Student: The target is an HTR-like protein from Natrialbaceae, with this sequence: MTNHAINFQSVVDEIRETGRTDGPEPSLVTVDAPDVIDVCRQLFNALESRTDPTTCEFYLHPNNRRVLERRLLADELAVESMPFLERQLWTDVSMPEDVILFMHPDAVTLGGSVIGDHPVGVGRIRDD

The binder is an antibody Fv, which starts as: VH: QITLKESGPTLVKPTQTLTLTCTVSGFDLTDFDVHWIRQPPGKALEWLGVIEYGGSTNYNAAFMSRLTITKDNSKNQVVLTMNNMDPVDTATYYCARASILTPVLSYWGQGTLVTVSS VL: DIQMTQSPSSLSASVGDRVTITCKASQDIFKKLAWYQQKPGKAPKLLIYDASNRATGVPDRFSGSGYGTDFTFTISSLQPEDIATYFCQQYKSFPYTFGQGTKLEIK

Folding the sequences together gives this model.
């Protein structure tokens, strides 16, 4: 049974166009780093002042998930944490390869509209 | 299997430059950040700085004017250079590898005691 | 810089006792706190990370709790091999900073 899945290119476009980045409590937080790990760490840190980041999930392209897993397999402490991380990681081929989202699952509707009660983190993997 | 080992002089005269080498084994320096920490005898640990897996550095501002951290990935070496040593810099110096997800110092070298005296 | 204040500075206890050490941060560090054990003449060993997670191979008698600024480290039943100095450390922001340590001795 094929169901319409969320199109993450469209979600990213909507977040970038409608997200509020100004004022005392912005609904959109952005980070930029050259590596998948750095983007994920910066997104987590950026949302800590706004929400409990353990309730948020990462959304990324499968290619970037493979990079993340390769790096983590080199680290015994990180490998022990992998089952927990897999509950926080979602992959979809429609996600732009240079973008990672970090947000509560309820922060975005199927149409990509940002719900004002949940901040959204958007990370860009910079091609240095 | 994972090891870090500090090497260098154990006695340095005031005003001289200290150079310590951290030789690592069991992991690639291109994958992990390496930190330098020191501990004066009987006192708290002091963080000196980090060289990240990609080569970027961050230094404790208290030491930044005289501290340099470099590395050679192919030689598995991270090098600490600290200029203008003073007797208050007498300490055991450690290098340590941070974990990837949580930047805690999960592997430490044995440390090397550096005494600064006339 | 974030100051880490540890209490007590030293502690004597008997084998089998419950031991509690506290650590207070001068500003909110969320759960970005680690606990280390250091035996005389040895490097520190990581015991607890993210305030409450035991590192690989650390016995169940070691535990941690806390969030924000107030953190607690507990040894549920002290063993002779637990004689050491214990440090907390924040890794919320650079420079990373350590508590002054708690020297634990057996009565």
């Amino acid at each position: 049974m094929t169901n319409h899945a969320i199109n993450f290119q469209s979600v990213v476009d909507e977040i970038r166009e409608t997200g509020r980045t100004d004022g005392p409590e912005p609904s959109l937080v952005t980070v930029d780093a050259p590596d998948v790990i750095d983007v994920c760490r910066q997104l987590f840190n950026a949302l800590e002042s706004r929400t409990d980041p353990t309730t948020c999930e990462f959304y990324l392209h499968p290619n970037n998930r493979r990079v993340l897993e390769r790096r983590l397999l080199a680290d015994e402490l990180a490998v022990e944490s992998m089952p927990f991380l897999e509950r926080q990681l979602w992959t979809d081929v429609s996600m732009p390869e240079d973008v990672i989202l970090f947000m509560h699952p309820d922060a975005v509707t199927l149409g990509g509209s940002v719900i004002g009660d949940h901040p959204v983190g958007v990370g860009r993997i910079r091609d240095d | 299997q994972i090891t870090l080992k500090e090497s260098g002089p154990t006695l340095v005269k005031p005003t001289q430059t200290l150079t310590l080498t951290c030789t690592v084994s069991g992991f690639d320096l291109t994958d992990f950040d390496v930190h330098w920490i020191r501990q004066p005898p009987g006192k708290a640990l002091e963080w000196l700085g980090v060289i990240e897996y990609g080569g970027s550095t961050n230094y404790n501002a208290a030491f930044m004017s005289r501290l340099t951290i470099t590395k050679d990935n192919s030689k598995n070496q991270v090098v600490l250079t600290m200029n203008n040593m003073d007797p208050v810099d007498t300490a055991t110096y450690y290098c340590a590898r941070a974990s990837i997800l949580t930047p805690v110092l999960s592997y430490w070298g044995q440390g090397t005691l550096v005494t600064v005296s006339s | 810089d974030i100051q880490m204040t540890q209490s007590p500075s030293s502690l004597s206890a008997s084998v089998g006792d419950r031991v509690t050490i506290t650590c207070k941060a001068s500003q909110d560090i969320f759960k970005k706190l680690a606990w280390y054990q250091q035996k005389p003449g040895k490097a520190p060993k990581l015991l607890i990370y993210d305030a409450s997670n035991r590192a690989t191979g650390v016995p169940d008698r070691f535990s941690g709790s806390g969030y924000g600024t107030d953190f607690t480290f507990t040894i549920s039943s002290l063993q002779p091999e637990d004689i050491a100095t214990y440090f907390c450390q924040q890794y919320k922001s650079f420079p990373y900073t350590f508590g002054q340590g708690t020297k634990l001795e057996i009565k």

What is the site like?

Tutor: It is mostly helical and rich in acids. One stretch of the target carries I37, D38, R41, F44, N45, E48, S49 and T54, with D35 and D52 in loops. Another includes R71, L72, A74, E76, L77, E80 and S81, with D75 in a loop. Numbering runs sequentially along each chain, without an antibody scheme. Every structure and binding outcome here is computed, and none is measured. The starting antibody, our first reference, has no reliably predicted pose on the target.

Student: True or false: heavy-chain S99L, in CDR-H3, is predicted to favor binding relative to the reference.

Tutor: False; it is predicted to disfavor binding. A small hydroxyl side chain gives way to a larger, greasy one. Neither antibody is placed reliably, so contacts cannot tell us why.

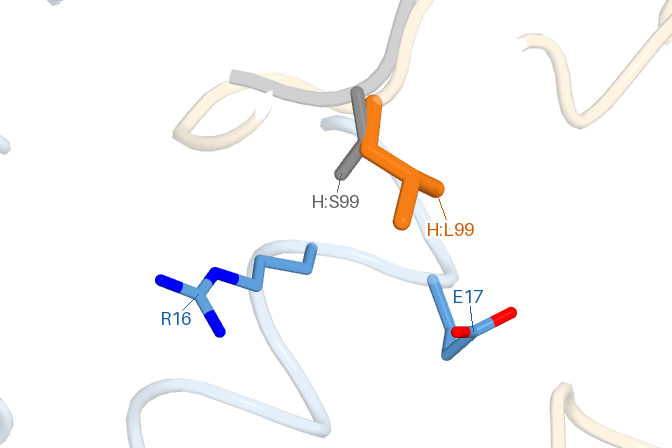
Heavy-chain S99L near target R16 and E17, with the old binder laid onto the new pose, the old side chain gray, the new one orange and target residues blue. Only one of the repeated predictions is pictured each time, with dashes for its possible hydrogen bonds; the discussion ignores those that don't recur across predictions.

Student: Up, down or flat: how does heavy-chain V104A, in the same loop, affect binding?

Tutor: Down, by prediction. Alanine has less hydrophobic surface than valine, which might cost packing within the antibody or against the target, but the pose is too uncertain to say.

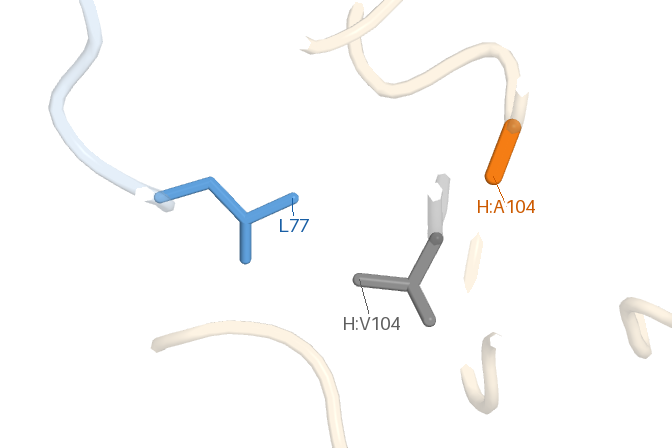
Heavy-chain V104A, shown with target L77.

Student: If heavy-chain R97S is made at the base of CDR-H3, does binding suffer?

Tutor: Yes, predicted binding suffers. The substitution removes a long, positive side chain, plausibly an asset against an acidic site. That is an inference from chemistry, as neither model gives dependable contacts.

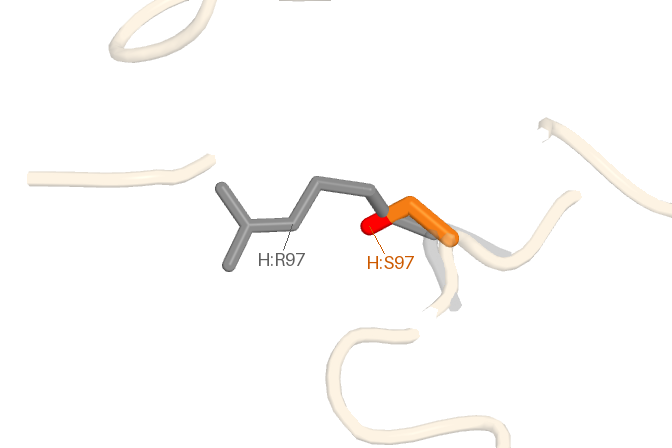
Heavy-chain R97S, with the old binder laid onto the new pose and no target residue near enough to draw.

Student: True or false: heavy-chain S99V is expected to favor binding.

Tutor: False; this mutant is also predicted to bind less well, and its placement stays unresolved. Both valine and leucine fall short of serine, which suggests that the position prefers something small or polar.

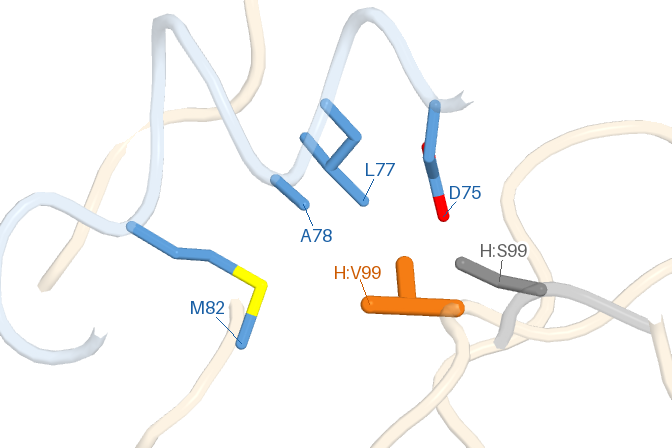
Heavy-chain S99V, shown with target D75, L77, A78 and M82.

Student: Does light-chain K32R, in CDR-L1, send binding up, send it down or leave it flat?

Tutor: Up, in the prediction, and this mutant becomes the reference. The lysine version has no clear pose, whereas the arginine lies against target F44, hydrogen-bonds to N45 and forms a salt bridge with E48. The charge is unchanged, so the likely advantage is arginine's flat guanidinium group, which can rest on a ring while donating hydrogen bonds in several directions.

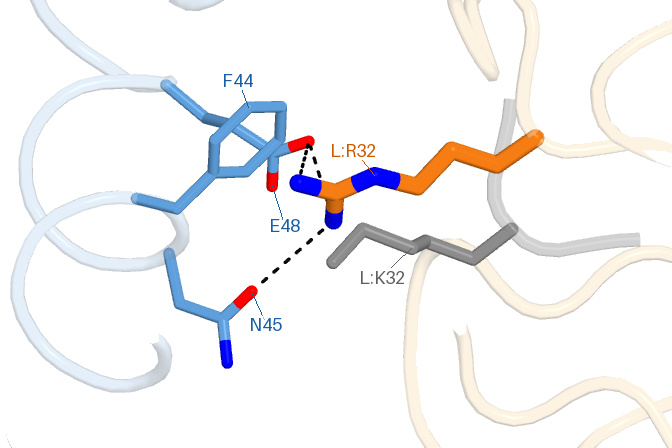
Light-chain K32R, shown with target F44, N45 and E48.

Student: If heavy-chain L101D and Y107M are made together in CDR-H3, does binding suffer?

Tutor: Yes, predicted binding suffers badly. In the reference, heavy-chain L101 rests against target L72, and heavy-chain Y107 hydrogen-bonds to target E76. The mutant has no trustworthy pose. Aspartate brings charge to a hydrophobic contact and methionine lacks the hydroxyl, so either or both could be responsible.

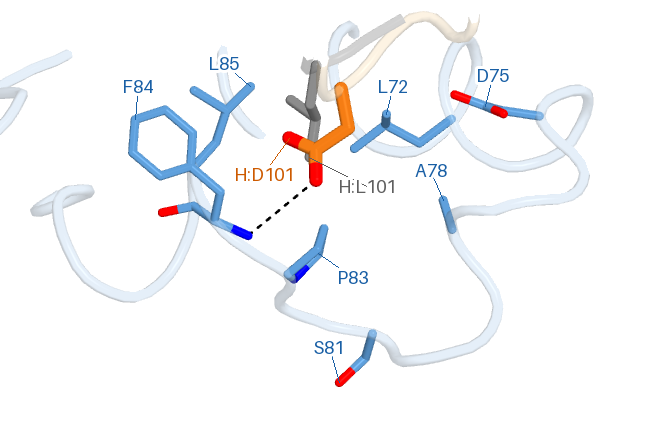
Heavy-chain L101D, shown with target residues including L72, D75, F84 and L85.

Student: True or false: heavy-chain F32Q, in CDR-H1, is predicted to favor binding.

Tutor: False; it is predicted to disfavor binding strongly. The phenylalanine sits against target A74 and D75, and with glutamine the antibody is no longer placed with confidence. A flexible amide is probably a poor replacement for that broad, rigid face.

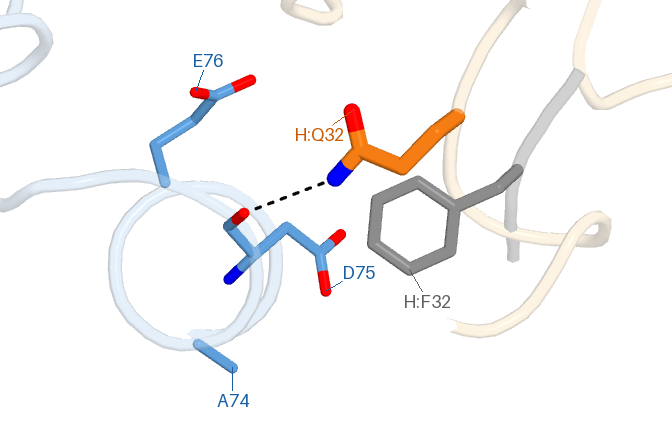
Heavy-chain F32Q, shown with target A74, D75 and E76.

Student: Up, down or flat for its neighbor, heavy-chain D31N?

Tutor: Flat, or nearly so, in the prediction, and the reference keeps aspartate. The backbone hydrogen bond to target R71 survives, while the salt bridge to that arginine becomes a hydrogen bond. A neutral acceptor of similar shape seems to serve about as well as the charge.

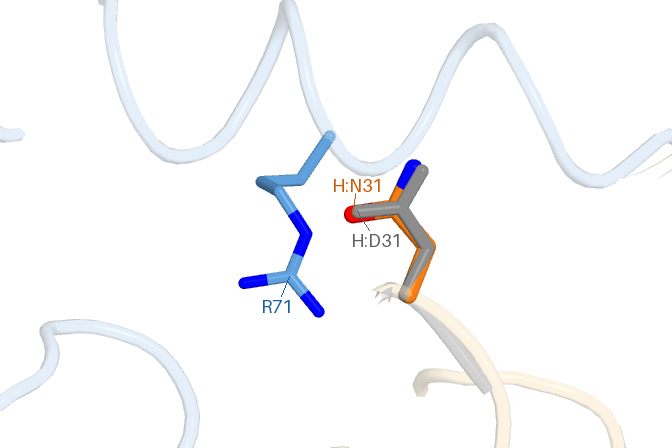
Heavy-chain D31N, shown with target R71.

Student: Does binding suffer with light-chain R32Q?

Tutor: Yes, modelled binding falls sharply. The arginine's contacts with target F44, N45 and E48 give way to an uncertain pose. Glutamine can hydrogen-bond, but it is shorter and cannot form the salt bridge. Since lysine also trails arginine, both charge and shape probably matter.

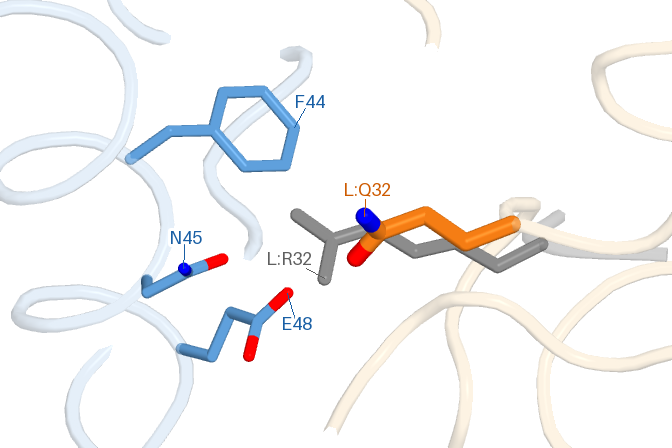
Light-chain R32Q, shown with target F44, N45 and E48.

Student: True or false: heavy-chain L101K with light-chain K92Q, in CDR-L3, is expected to favor binding.

Tutor: False; the pair is predicted to be far worse. In the reference, the leucine meets target L72 and the lysine only grazes target E48, while the mutant cannot be placed reliably. Both charged replacements for heavy-chain L101 fare poorly, consistent with a hydrophobic preference, but each comes with another substitution that may share the blame.

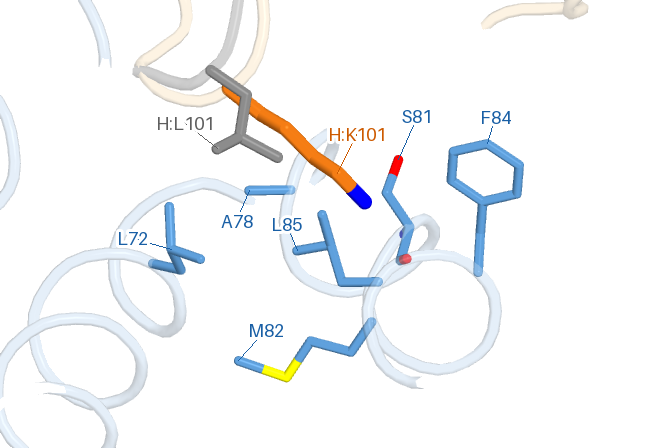
Heavy-chain L101K, with the mutant laid onto the earlier design's pose, near target residues including L72, M82, F84 and L85.

Student: Up, down or flat: heavy-chain Y53L in CDR-H2, together with light-chain A55F in CDR-L2?

Tutor: Down by a wide margin, as computed. The tyrosine leans on target D35 and hydrogen-bonds to it, and the alanine just brushes target L77. With both replaced, no dependable pose remains. Leucine cannot make that hydrogen bond, and phenylalanine may crowd its surroundings, but the effects cannot be separated.

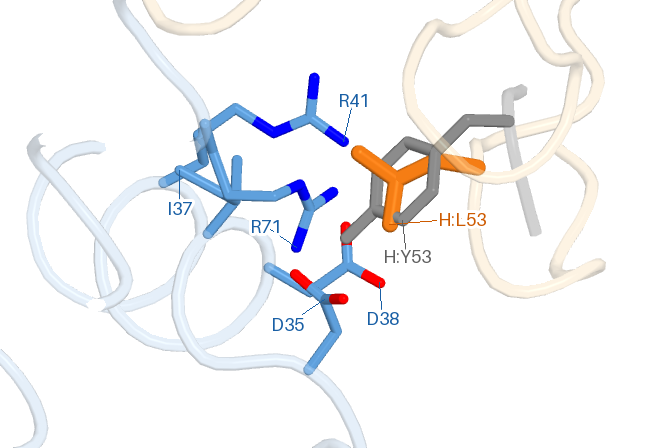
Heavy-chain Y53L, shown with target D35, I37, D38, R41 and R71.

Student: If light-chain K92R is made, does binding suffer?

Tutor: No, predicted binding actually improves, and this mutant becomes the reference. Where lysine scarcely reaches target E48, arginine forms a salt bridge with it and hydrogen-bonds to the backbone of target N45. Its longer reach and extra donors probably let it join light-chain R32 on that helix.

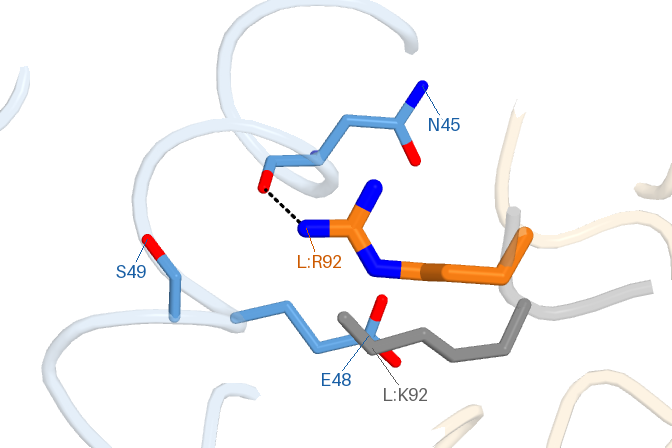
Light-chain K92R, shown with target N45, E48 and S49.

Student: True or false: heavy-chain P103Q in CDR-H3, plus light-chain K31R in CDR-L1, is predicted to favor binding.

Tutor: True, the prediction improves, and both substitutions enter the reference. The proline has no consistent target contact, whereas glutamine lies against target R41. The lysine only skims target T54, whereas arginine forms a salt bridge with target D52. Elsewhere, heavy-chain D31 gains packing against target R71, and heavy-chain Y53 gains a hydrogen bond to the backbone of target D38. The fit seems closer on both chains, though neither substitution can take the credit alone.

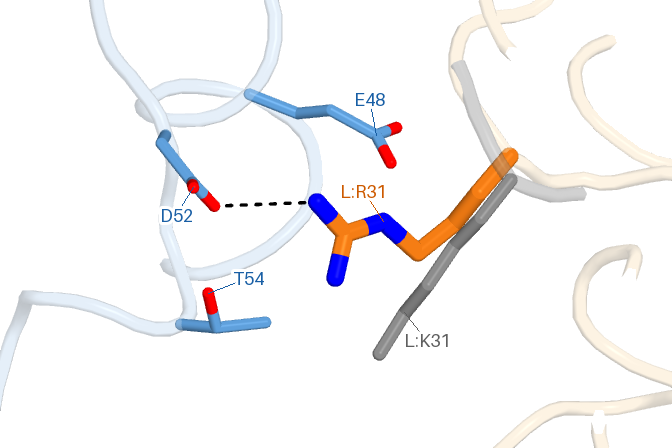
Light-chain K31R, shown with target E48, D52 and T54.

Student: Up, down or flat: how does light-chain R32G affect binding?

Tutor: Down, in the prediction, so arginine stays. Glycine has no side chain and keeps none of the contacts with target F44, N45 and E48. Light-chain Y67 picks up a hydrogen bond to target E48, and light-chain R92 settles against target N45, apparently without making up the loss. Heavy-chain D31 also loses its packing and salt bridge with target R71, and heavy-chain D33 its salt bridge with target R41. This suggests that light-chain R32 helps seat the whole antibody.

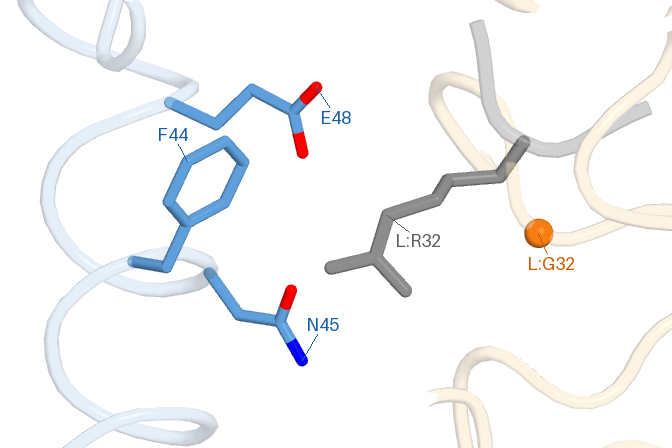
Light-chain R32G, shown with target F44, N45 and E48.

Student: Which design ranks highest overall?

Tutor: The one carrying light-chain K31R, K32R and K92R with heavy-chain P103Q. It is predicted to bind far better than the start, with moderate confidence in its interface. Its sequence is: VH: QITLKESGPTLVKPTQTLTLTCTVSGFDLTDFDVHWIRQPPGKALEWLGVIEYGGSTNYNAAFMSRLTITKDNSKNQVVLTMNNMDPVDTATYYCARASILTQVLSYWGQGTLVTVSS VL: DIQMTQSPSSLSASVGDRVTITCKASQDIFRRLAWYQQKPGKAPKLLIYDASNRATGVPDRFSGSGYGTDFTFTISSLQPEDIATYFCQQYRSFPYTFGQGTKLEIK

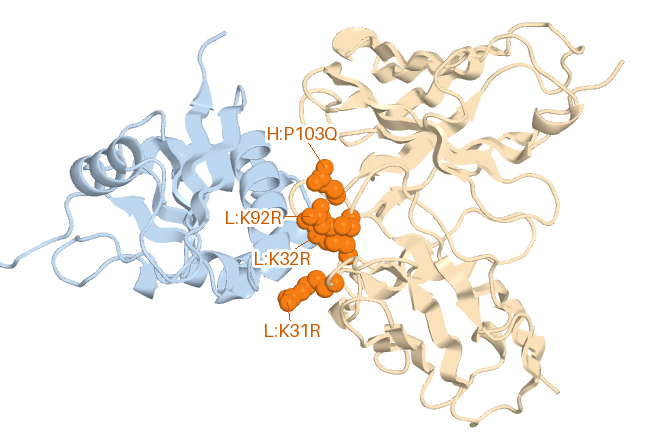
The whole final complex, with the target pale blue, the binder pale orange and the side chains that differ from the start as orange spheres.

Student: So what does this target want from a binder?

Tutor: The predictions favor light-chain arginines facing the target's acids. Light-chain R32, against target F44, N45 and E48, has the best support, followed by light-chain R92; both outrank lysine. Light-chain R31 at target D52 and heavy-chain Q103 at target R41 are supported only as a pair.

On the heavy chain, they favor an aromatic F32 against target A74 and D75. In the final model, heavy-chain R97 forms a salt bridge with target D75 and heavy-chain S99 hydrogen-bonds to it, which may explain the preference for a positive charge and a small polar group there. Heavy-chain I100 and L101 give hydrophobic cover to target L72, while heavy-chain Y53 and Y107 hydrogen-bond to target acids, though none of these is varied alone. Heavy-chain D33 pairs with target R41, and heavy-chain position 31 accepts aspartate or asparagine opposite target R71.

The predictions argue against shortening light-chain R32 or heavy-chain R97 and V104, against greasy bulk at heavy-chain 99, and against trading the ring at heavy-chain 32 for an amide. More tentatively, they favor keeping charge away from heavy-chain 101.